# Fitting a helical minibinder to a yeast dehydratase

How do you cover a protein surface where greasy patches alternate with charges of both signs? Burying a hydrophobic side chain generally pays, but stripping water from a charged one is costly unless it finds a partner. That is the problem posed by our site on 4a-hydroxytetrahydrobiopterin dehydratase from Pichia sorbitophila. Every structure and outcome here is computed, and none is confirmed by experiment.

Here is the target: MSMNSNKAVREVLGKGAINELLLKLNYNRKNPTWKLVAYENTNKSGCCLESSLKFRNFSRTWDFLNSVAGVAHKAHHHPTIVTTYNQVSITTTTHDADNQVTMLDILLAEAINHEFDLLKEKQT

And here is the starting minibinder, 64 residues long: SSDSEIEEAEEILAELDELAKKVLAELRKDGVPKEIQKRVAELFDSAREIWRRELDRKKKKKSQ

In silico complex, binder last:
């Protein structure tokens, strides 16, 4: 049994549990906010947390994306990022938990929220 | 089986407590603002409450 495998962090969260955690994650926020998104692919159905963001320009967008990359690297848990110019879509799921949402995704989403807040403070 | 489910839920709850302590200690060391530390702690509190309710439900089901 892997000693670096924390059962709670990789346990699949039920939809009700995710919704309760999303209320906390999104509390009093305009950006980022996260939602549960279901999807199907050729192999399995799955779920992810998704956030969509728009920045003032390309430079601000990549300041944020670089900070997200740092957080994801430190967490050893990586999101899917789709970006065009000043728009970003971030999704996170736990692939080795059958593409379902776990505490890893919740914690990554909160870390991304924190990076967004830090960058917003620097822009004053 | 209900015994296996209860043991698994107890283990998850214990590991969630340990994870919460480690994550919050790391945030404190990194100088993360206390407001952010509080938000993360609240996420862990919510997760622990969810799993405690699940554990209680499984124990109640076994006793019936």
């Amino acid at each position: 049994m892997s000693m670096n495998s924390n059962k709670a962090v990789r346990e699949v969260l039920g939809k009700g549990a995710i919704n309760e955690l999303l209320l906390k994650l999104n509390y009093n926020r305009k950006n980022p906010t996260w939602k549960l998104v279901a999807y199907e692919n050729t192999n399995k159905s799955g779920c992810c947390l998704e956030s969509s963001l728009k920045f003032r320009n390309f430079s601000r967008t990549w300041d944020f994306l670089n900070s997200v990359a740092g957080v994801a690297h430190k967490a050893h848990h990586h999101p899917t990022i789709v970006t065009t110019y000043n728009q970003v879509s971030i999704t996170t799921t736990t692939h080795d938990a059958d593409n379902q949402v776990t505490m890893l995704d919740i914690l990554l989403a909160e870390a991304i929220n924190h990076e967004f807040d830090l960058l917003k403070e620097k822009q004053t | 089986s209900s015994d296996s489910e209860i043991e698994e839920a107890e283990e998850i709850l214990a590991e969630l407590d340990e994870l919460a302590k480690k994550v919050l200690a790391e945030l404190r060391k990194d100088g993360v603002p206390k407001e952010i530390q509080k938000r993360v702690a609240e996420l862990f509190d919510s997760a622990r409450e969810i799993w405690r309710r699940e554990l209680d439900r499984k124990k109640k089901k076994k006793s019936q």

The binder's first helix runs mainly along the target's N-terminal stretch, around N6 to E11. Its second lies across target helices carrying A17 to L25 and M103 to H114.

We compare each binder mutant with the parent sequence, meaning the best design so far. Changes carry forward only when they improve predicted binding.

## 1. L16I and R39K

Binder L16, in the first helix, rests on target A8. Binder R39, in the second, forms a salt bridge with target E110, close to the positive target R29.

If we made both changes, binding would be expected to suffer. The mutant has no reliable placement on the target, so we have no new contacts to inspect, and either change could be responsible.

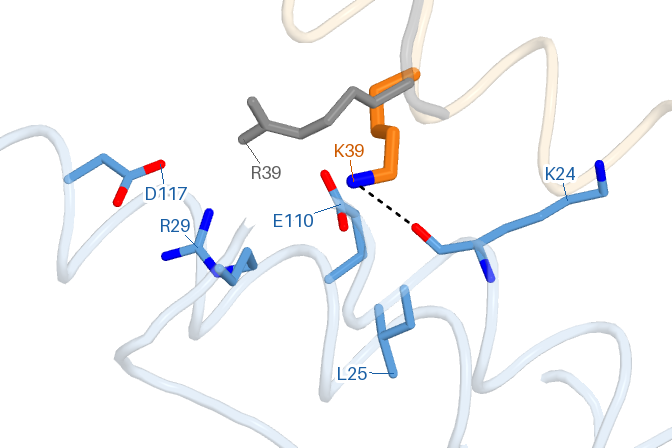
R39K is shown near target K24, L25, R29, E110 and D117, with the old side chain gray, the new one orange and target residues blue. The close-ups each come from a single predicted structure, whose polar contacts are dashed; only those that persist from model to model count as bonds in the text.

## 2. R53N

Further along the second helix, binder R53 pairs with target E20. Asparagine is shorter and neutral.

Put simply, R53N is predicted to leave the binder sticking about as before. That suggests the salt bridge is dispensable, although the mutant's position is too uncertain to press the point.

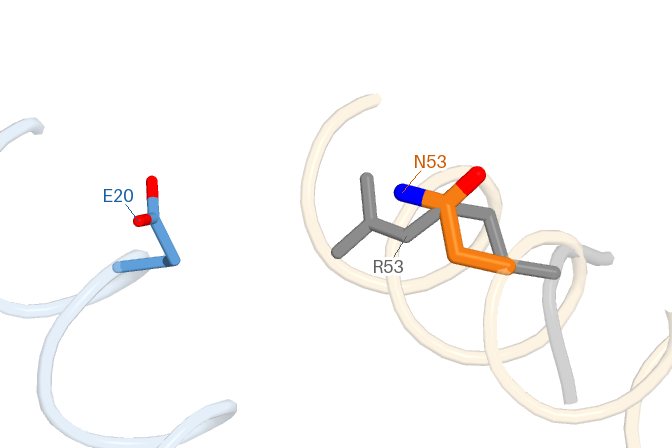
R53N is shown beside target E20.

## 3. E8F and L43P

Binder E8, in the first helix, has no steady partner. Binder L43, midway along the second, nestles against target K24, L25, I106 and E110.

Relative to the parent sequence, this mutant is predicted to bind worse. No dependable bound structure emerges. Proline is the natural suspect because it disrupts helices, but we cannot separate the two changes.

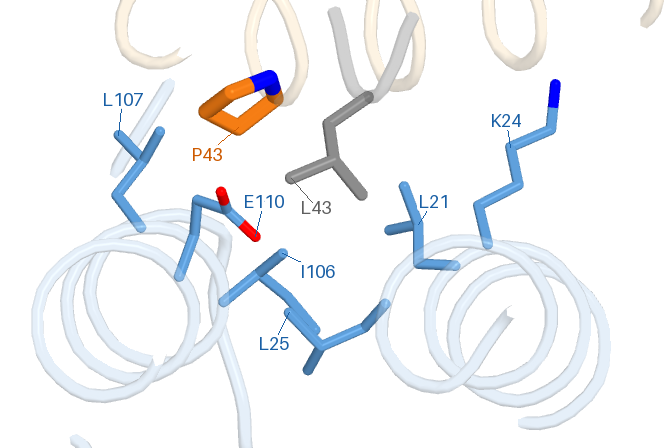
L43P is shown among target L21, K24, L25, I106, L107 and E110.

## 4. I36V

Binder I36, early in the second helix, leans on target H114. Valine keeps the branching with one carbon fewer.

For I36V, the predicted affinity gain is large, and this becomes the parent sequence. V36 still meets target H114, while binder L43 loses touch with target L25. These contacts do not explain so large an effect.

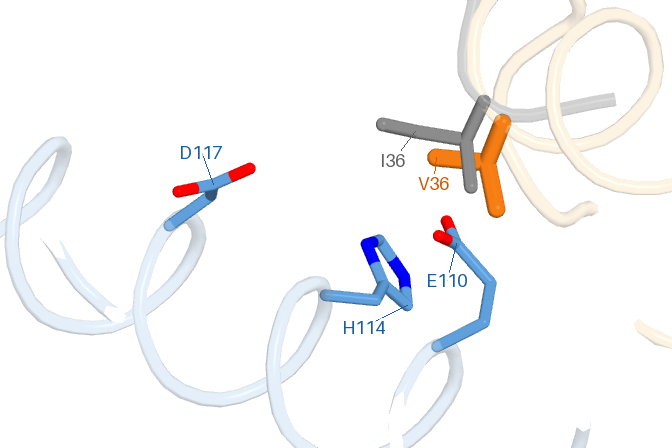
I36V is shown with target E110, H114 and D117.

## 5. L19V

Back in the first helix, binder L19 lies against target M3, N6 and V9.

At this part of the interface, L19V favors binding in the prediction, so we keep it alongside V36. Valine holds the same partners, and binder I50 gains contact with target L21. Meanwhile, binder E11 loses its salt bridge to target K7, and binder E15 loses its packing there and its backbone hydrogen bond to target N6. Perhaps the shorter side chain lets the binder settle differently.

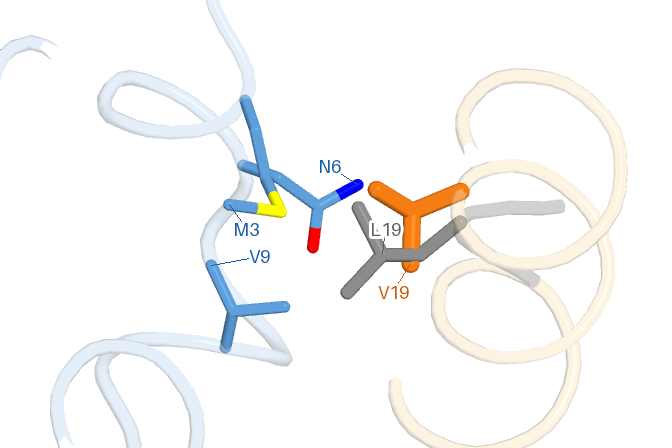
L19V is shown against target M3, N6 and V9.

## 6. I12K and A47W

Binder I12, in the first helix, touches target E11. Binder A47, in the second, sits against target M103.

If both changes were made, we would expect binding to be badly compromised. Yet K12 makes a salt bridge with target E11, and W47 reaches target L13 as well as M103. Now look along the first helix: binder E15 and L16 lose their hold on target A8, binder V19 leaves target V9, and binder E15 approaches the negative target E11. The bulky tryptophan may be displacing the binder, though neither change is isolated here.

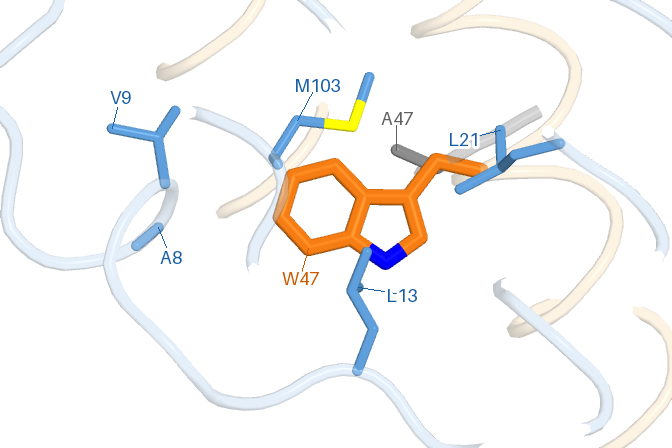
A47W is shown among target A8, V9, L13, L21 and M103.

## 7. K22E

Binder K22, in the first helix, rests on M1 at the tip of the target chain. Glutamate reverses its charge.

In plain terms, the modelled binder sticks about as tightly as before. E22 only grazes target S2, suggesting that the original contact is worth little.

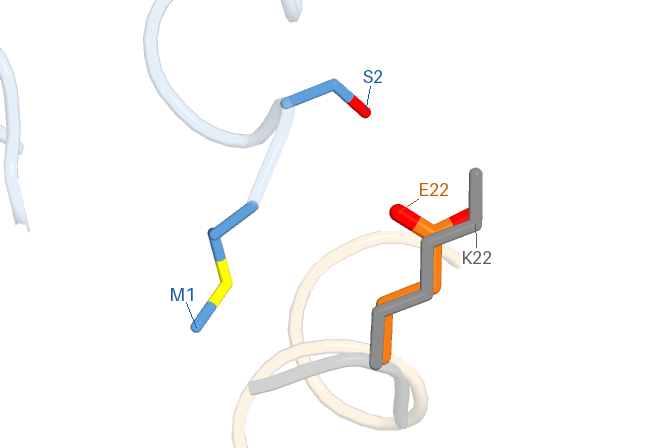
K22E is shown near target M1 and S2.

## 8. R39H

Binder R39 now packs against target E110 and forms salt bridges with target E110 and D117, still near target R29.

Against the parent sequence, R39H is predicted to bind less well. Histidine merely brushes target E110. Being shorter and mostly neutral, it probably cannot replace arginine's reach toward those acids.

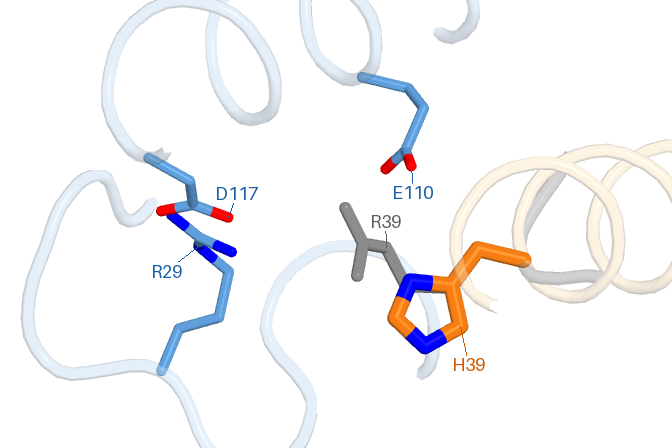
R39H is shown with target R29, E110 and D117.

## 9. E15K

Binder E15, in the first helix, accepts a hydrogen bond from the backbone of target A8.

E15K brings a large loss of predicted affinity. Lysine hardly reaches target A8, and binder I50 leaves target L21, although binder S46 picks up target K24. Lysine's charged amine cannot accept that hydrogen bond, and the neighboring target K7 may repel it.

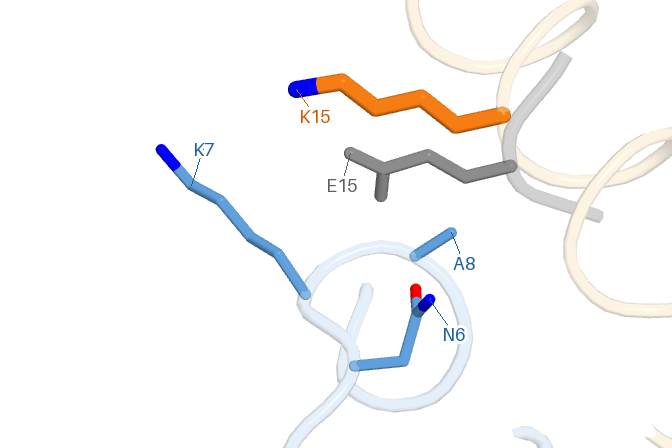
E15K is shown beside target N6, K7 and A8.

## 10. R39L and E42P

Both changes fall in the second helix, where binder R39 pairs with target E110 and D117 and binder E42 has no lasting contact.

Together, they strongly disfavor predicted binding, and the binder cannot be placed with confidence. Leucine cannot form salt bridges and proline may distort the helix, so either could contribute.

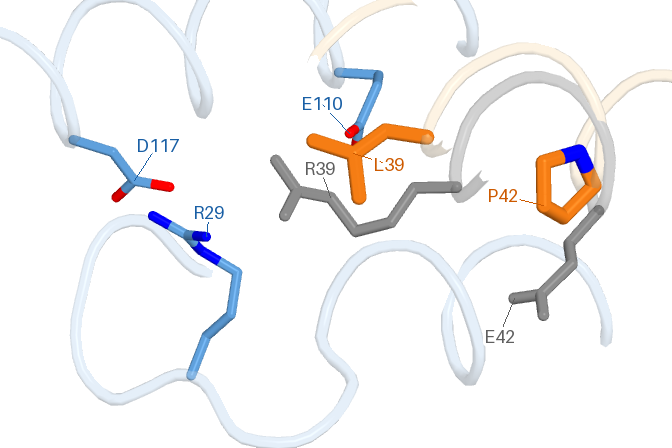
R39L and E42P are shown with target R29, E110 and D117.

## 11. K22E and V32L

Binder K22 contacts target M1, while binder V32, in the loop between the helices, just skims target H114.

If we made this pair of changes, predicted binding would be essentially untouched. E22 has no stable partner, and L32 still only skims the histidine. Both positions appear peripheral.

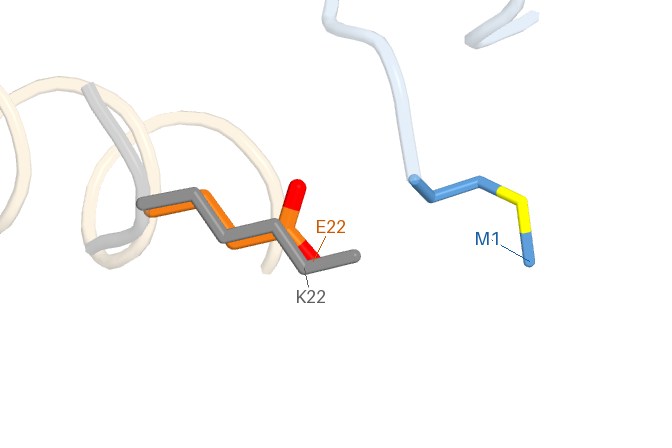
K22E is shown beside target M1.

## 12. K22R and L43T

Again we start with binder K22 on target M1. Binder L43 sits against target L25, I106 and E110.

Put simply, this mutant is predicted to stick far less tightly. Its bound arrangement is unresolved. A short, polar threonine seems a poor match for a largely greasy patch, but this pair alone cannot assign blame.

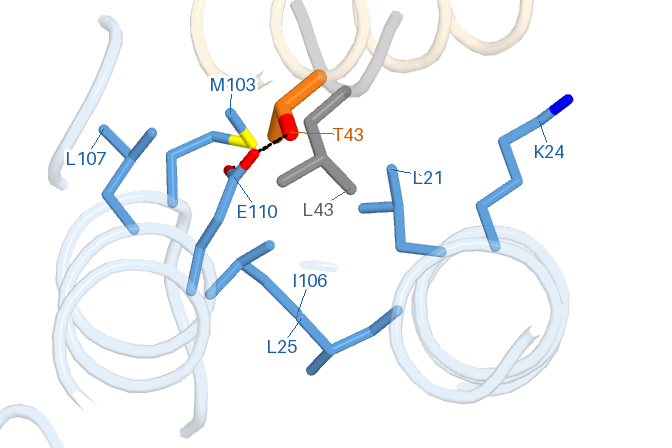
L43T is shown among target L21, K24, L25, M103, I106, L107 and E110.

## 13. K22R

Now take K22R by itself, exchanging the lysine that touches target M1 for another positive residue.

Compared with the parent sequence, it is expected to bind about the same. Arginine finds no consistent contact. Since that seems to cost little, L43T is the likely cause of the previous mutant's loss.

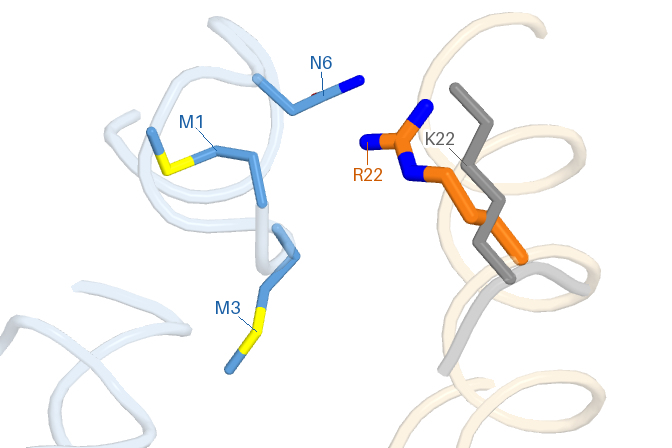
K22R is shown near target M1, M3 and N6.

## 14. F44A

Binder F44, in the second helix, covers target M103 and L107. Alanine removes its ring.

With F44A, predicted affinity falls steeply, and no trustworthy complex emerges. The likely reason is that a methyl group cannot bury the hydrophobic surface that the ring covers.

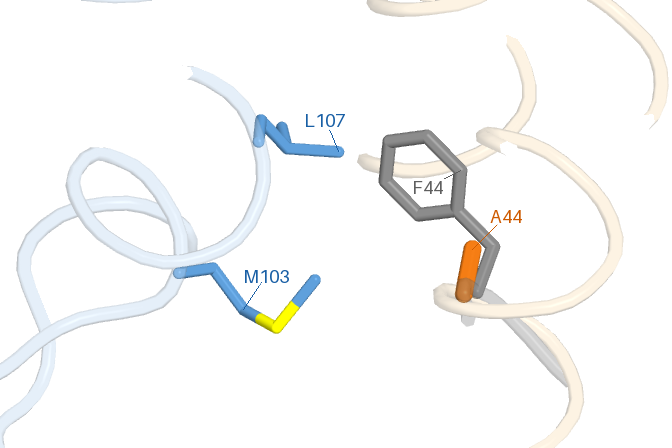
F44A is shown against target M103 and L107.

## 15. I12V

We return to binder I12, which packs against target E11, and trim it by a carbon.

Here, I12V has a roughly neutral influence on modelled binding. Valine keeps the same contact, so the extra carbon apparently adds little.

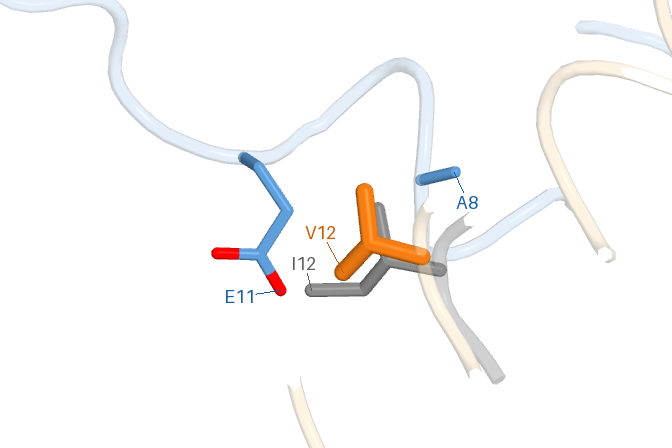
I12V is shown with target A8 and E11.

## 16. E15R

Binder E15, hydrogen bonded to the backbone of target A8, now becomes arginine.

If this change were made, binding would be expected to weaken severely. There is no reliable geometry to read, but arginine, like lysine, is a positive hydrogen bond donor. Both results suggest that this spot prefers a negative acceptor.

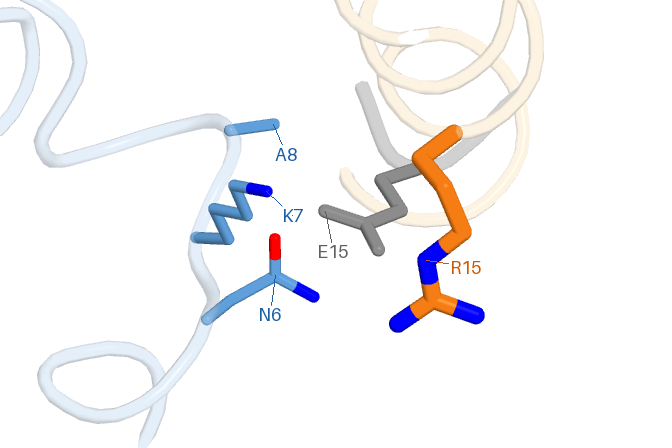
E15R is shown beside target N6, K7 and A8.

## 17. I12S

Next, binder I12, lying against target E11, becomes a small, polar serine.

Simply stated, the computed grip is about what it was. S12 hydrogen bonds to target E11, as does binder W51, which also gains contact with target L13. These interactions may offset the lost packing, or position 12 may just matter little. Its tolerance hints that A47W drives the loss in mutant 6, though lysine remains untested alone.

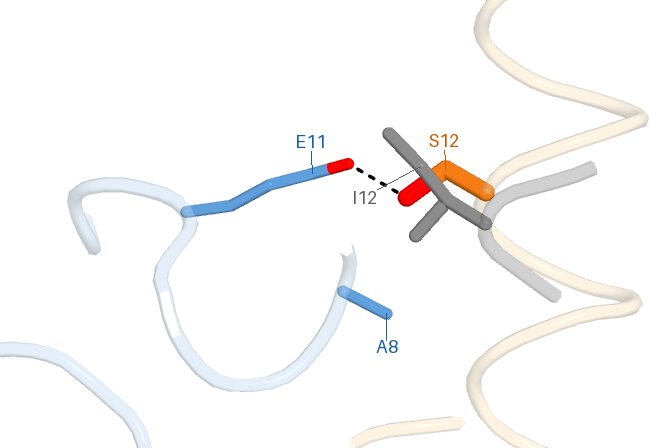
I12S is shown with target A8 and E11.

## 18. L16F

Binder L16 rests on target A8. Phenylalanine is also hydrophobic, but larger and flatter.

Relative to the parent sequence, L16F is predicted to bind far worse. The ring touches target A8 and adds target M103, but binder E15 loses its hydrogen bond to the target backbone and binder I50 parts from target L21. The extra bulk plausibly pushes other contacts out of place.

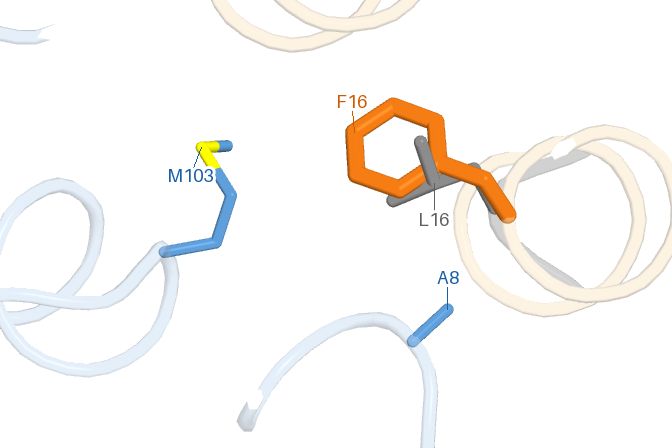
L16F is shown near target A8 and M103.

## 19. V36Y and W51F

These changes lie far apart on the second helix. Binder V36 touches target H114, and binder W51 touches target E11.

The pair gives a gain in predicted affinity, and both changes carry forward. Y36 spreads across target E110, A111 and H114, while F51 meets target E11 and L13. Binder E11 recovers its salt bridge with target K7. Binder E15 regains its packing on target K7 and its backbone hydrogen bond to target N6, giving up its bond to target A8. Broader packing by the rings may explain the gain, but neither can take sole credit.

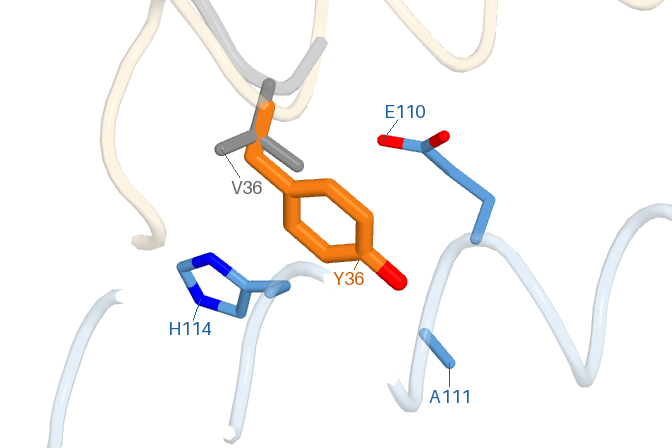
V36Y is shown against target E110, A111 and H114.

## What this target wants

The best design overall carries L19V, I36Y (by way of valine) and W51F. It is predicted to bind far better than the start, with a confidently modelled interface.

Here is its sequence: SSDSEIEEAEEILAELDEVAKKVLAELRKDGVPKEYQKRVAELFDSAREIFRRELDRKKKKKSQ

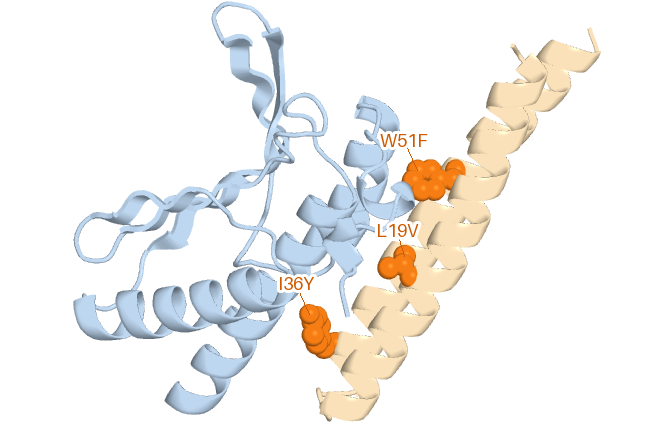
The whole final complex is shown with the target pale blue, the binder pale orange and the side chains that differ from the start as orange spheres.

On the binder's first helix, the predictions favor glutamate at 15, by the backbone of target K7 and A8, leucine at 16 on target A8, and compact valine at 19 against target M3, N6 and V9.

On the second, they favor substantial hydrophobic side chains, L43 and F44, over target I106 and L107, with arginine at 39 reaching target E110. At binder position 36, valine beats isoleucine, and tyrosine does better still when paired with phenylalanine at 51, so size alone is no guide. Binder positions 12 and 22 look permissive, as do 32 and 53 on thinner evidence.

The predictions argue against a positive charge at binder position 15, a bulky ring at 16, histidine at 39 and removing the ring at 44. Less directly, the paired changes warn against threonine at 43, tryptophan at 47 and proline within the second helix.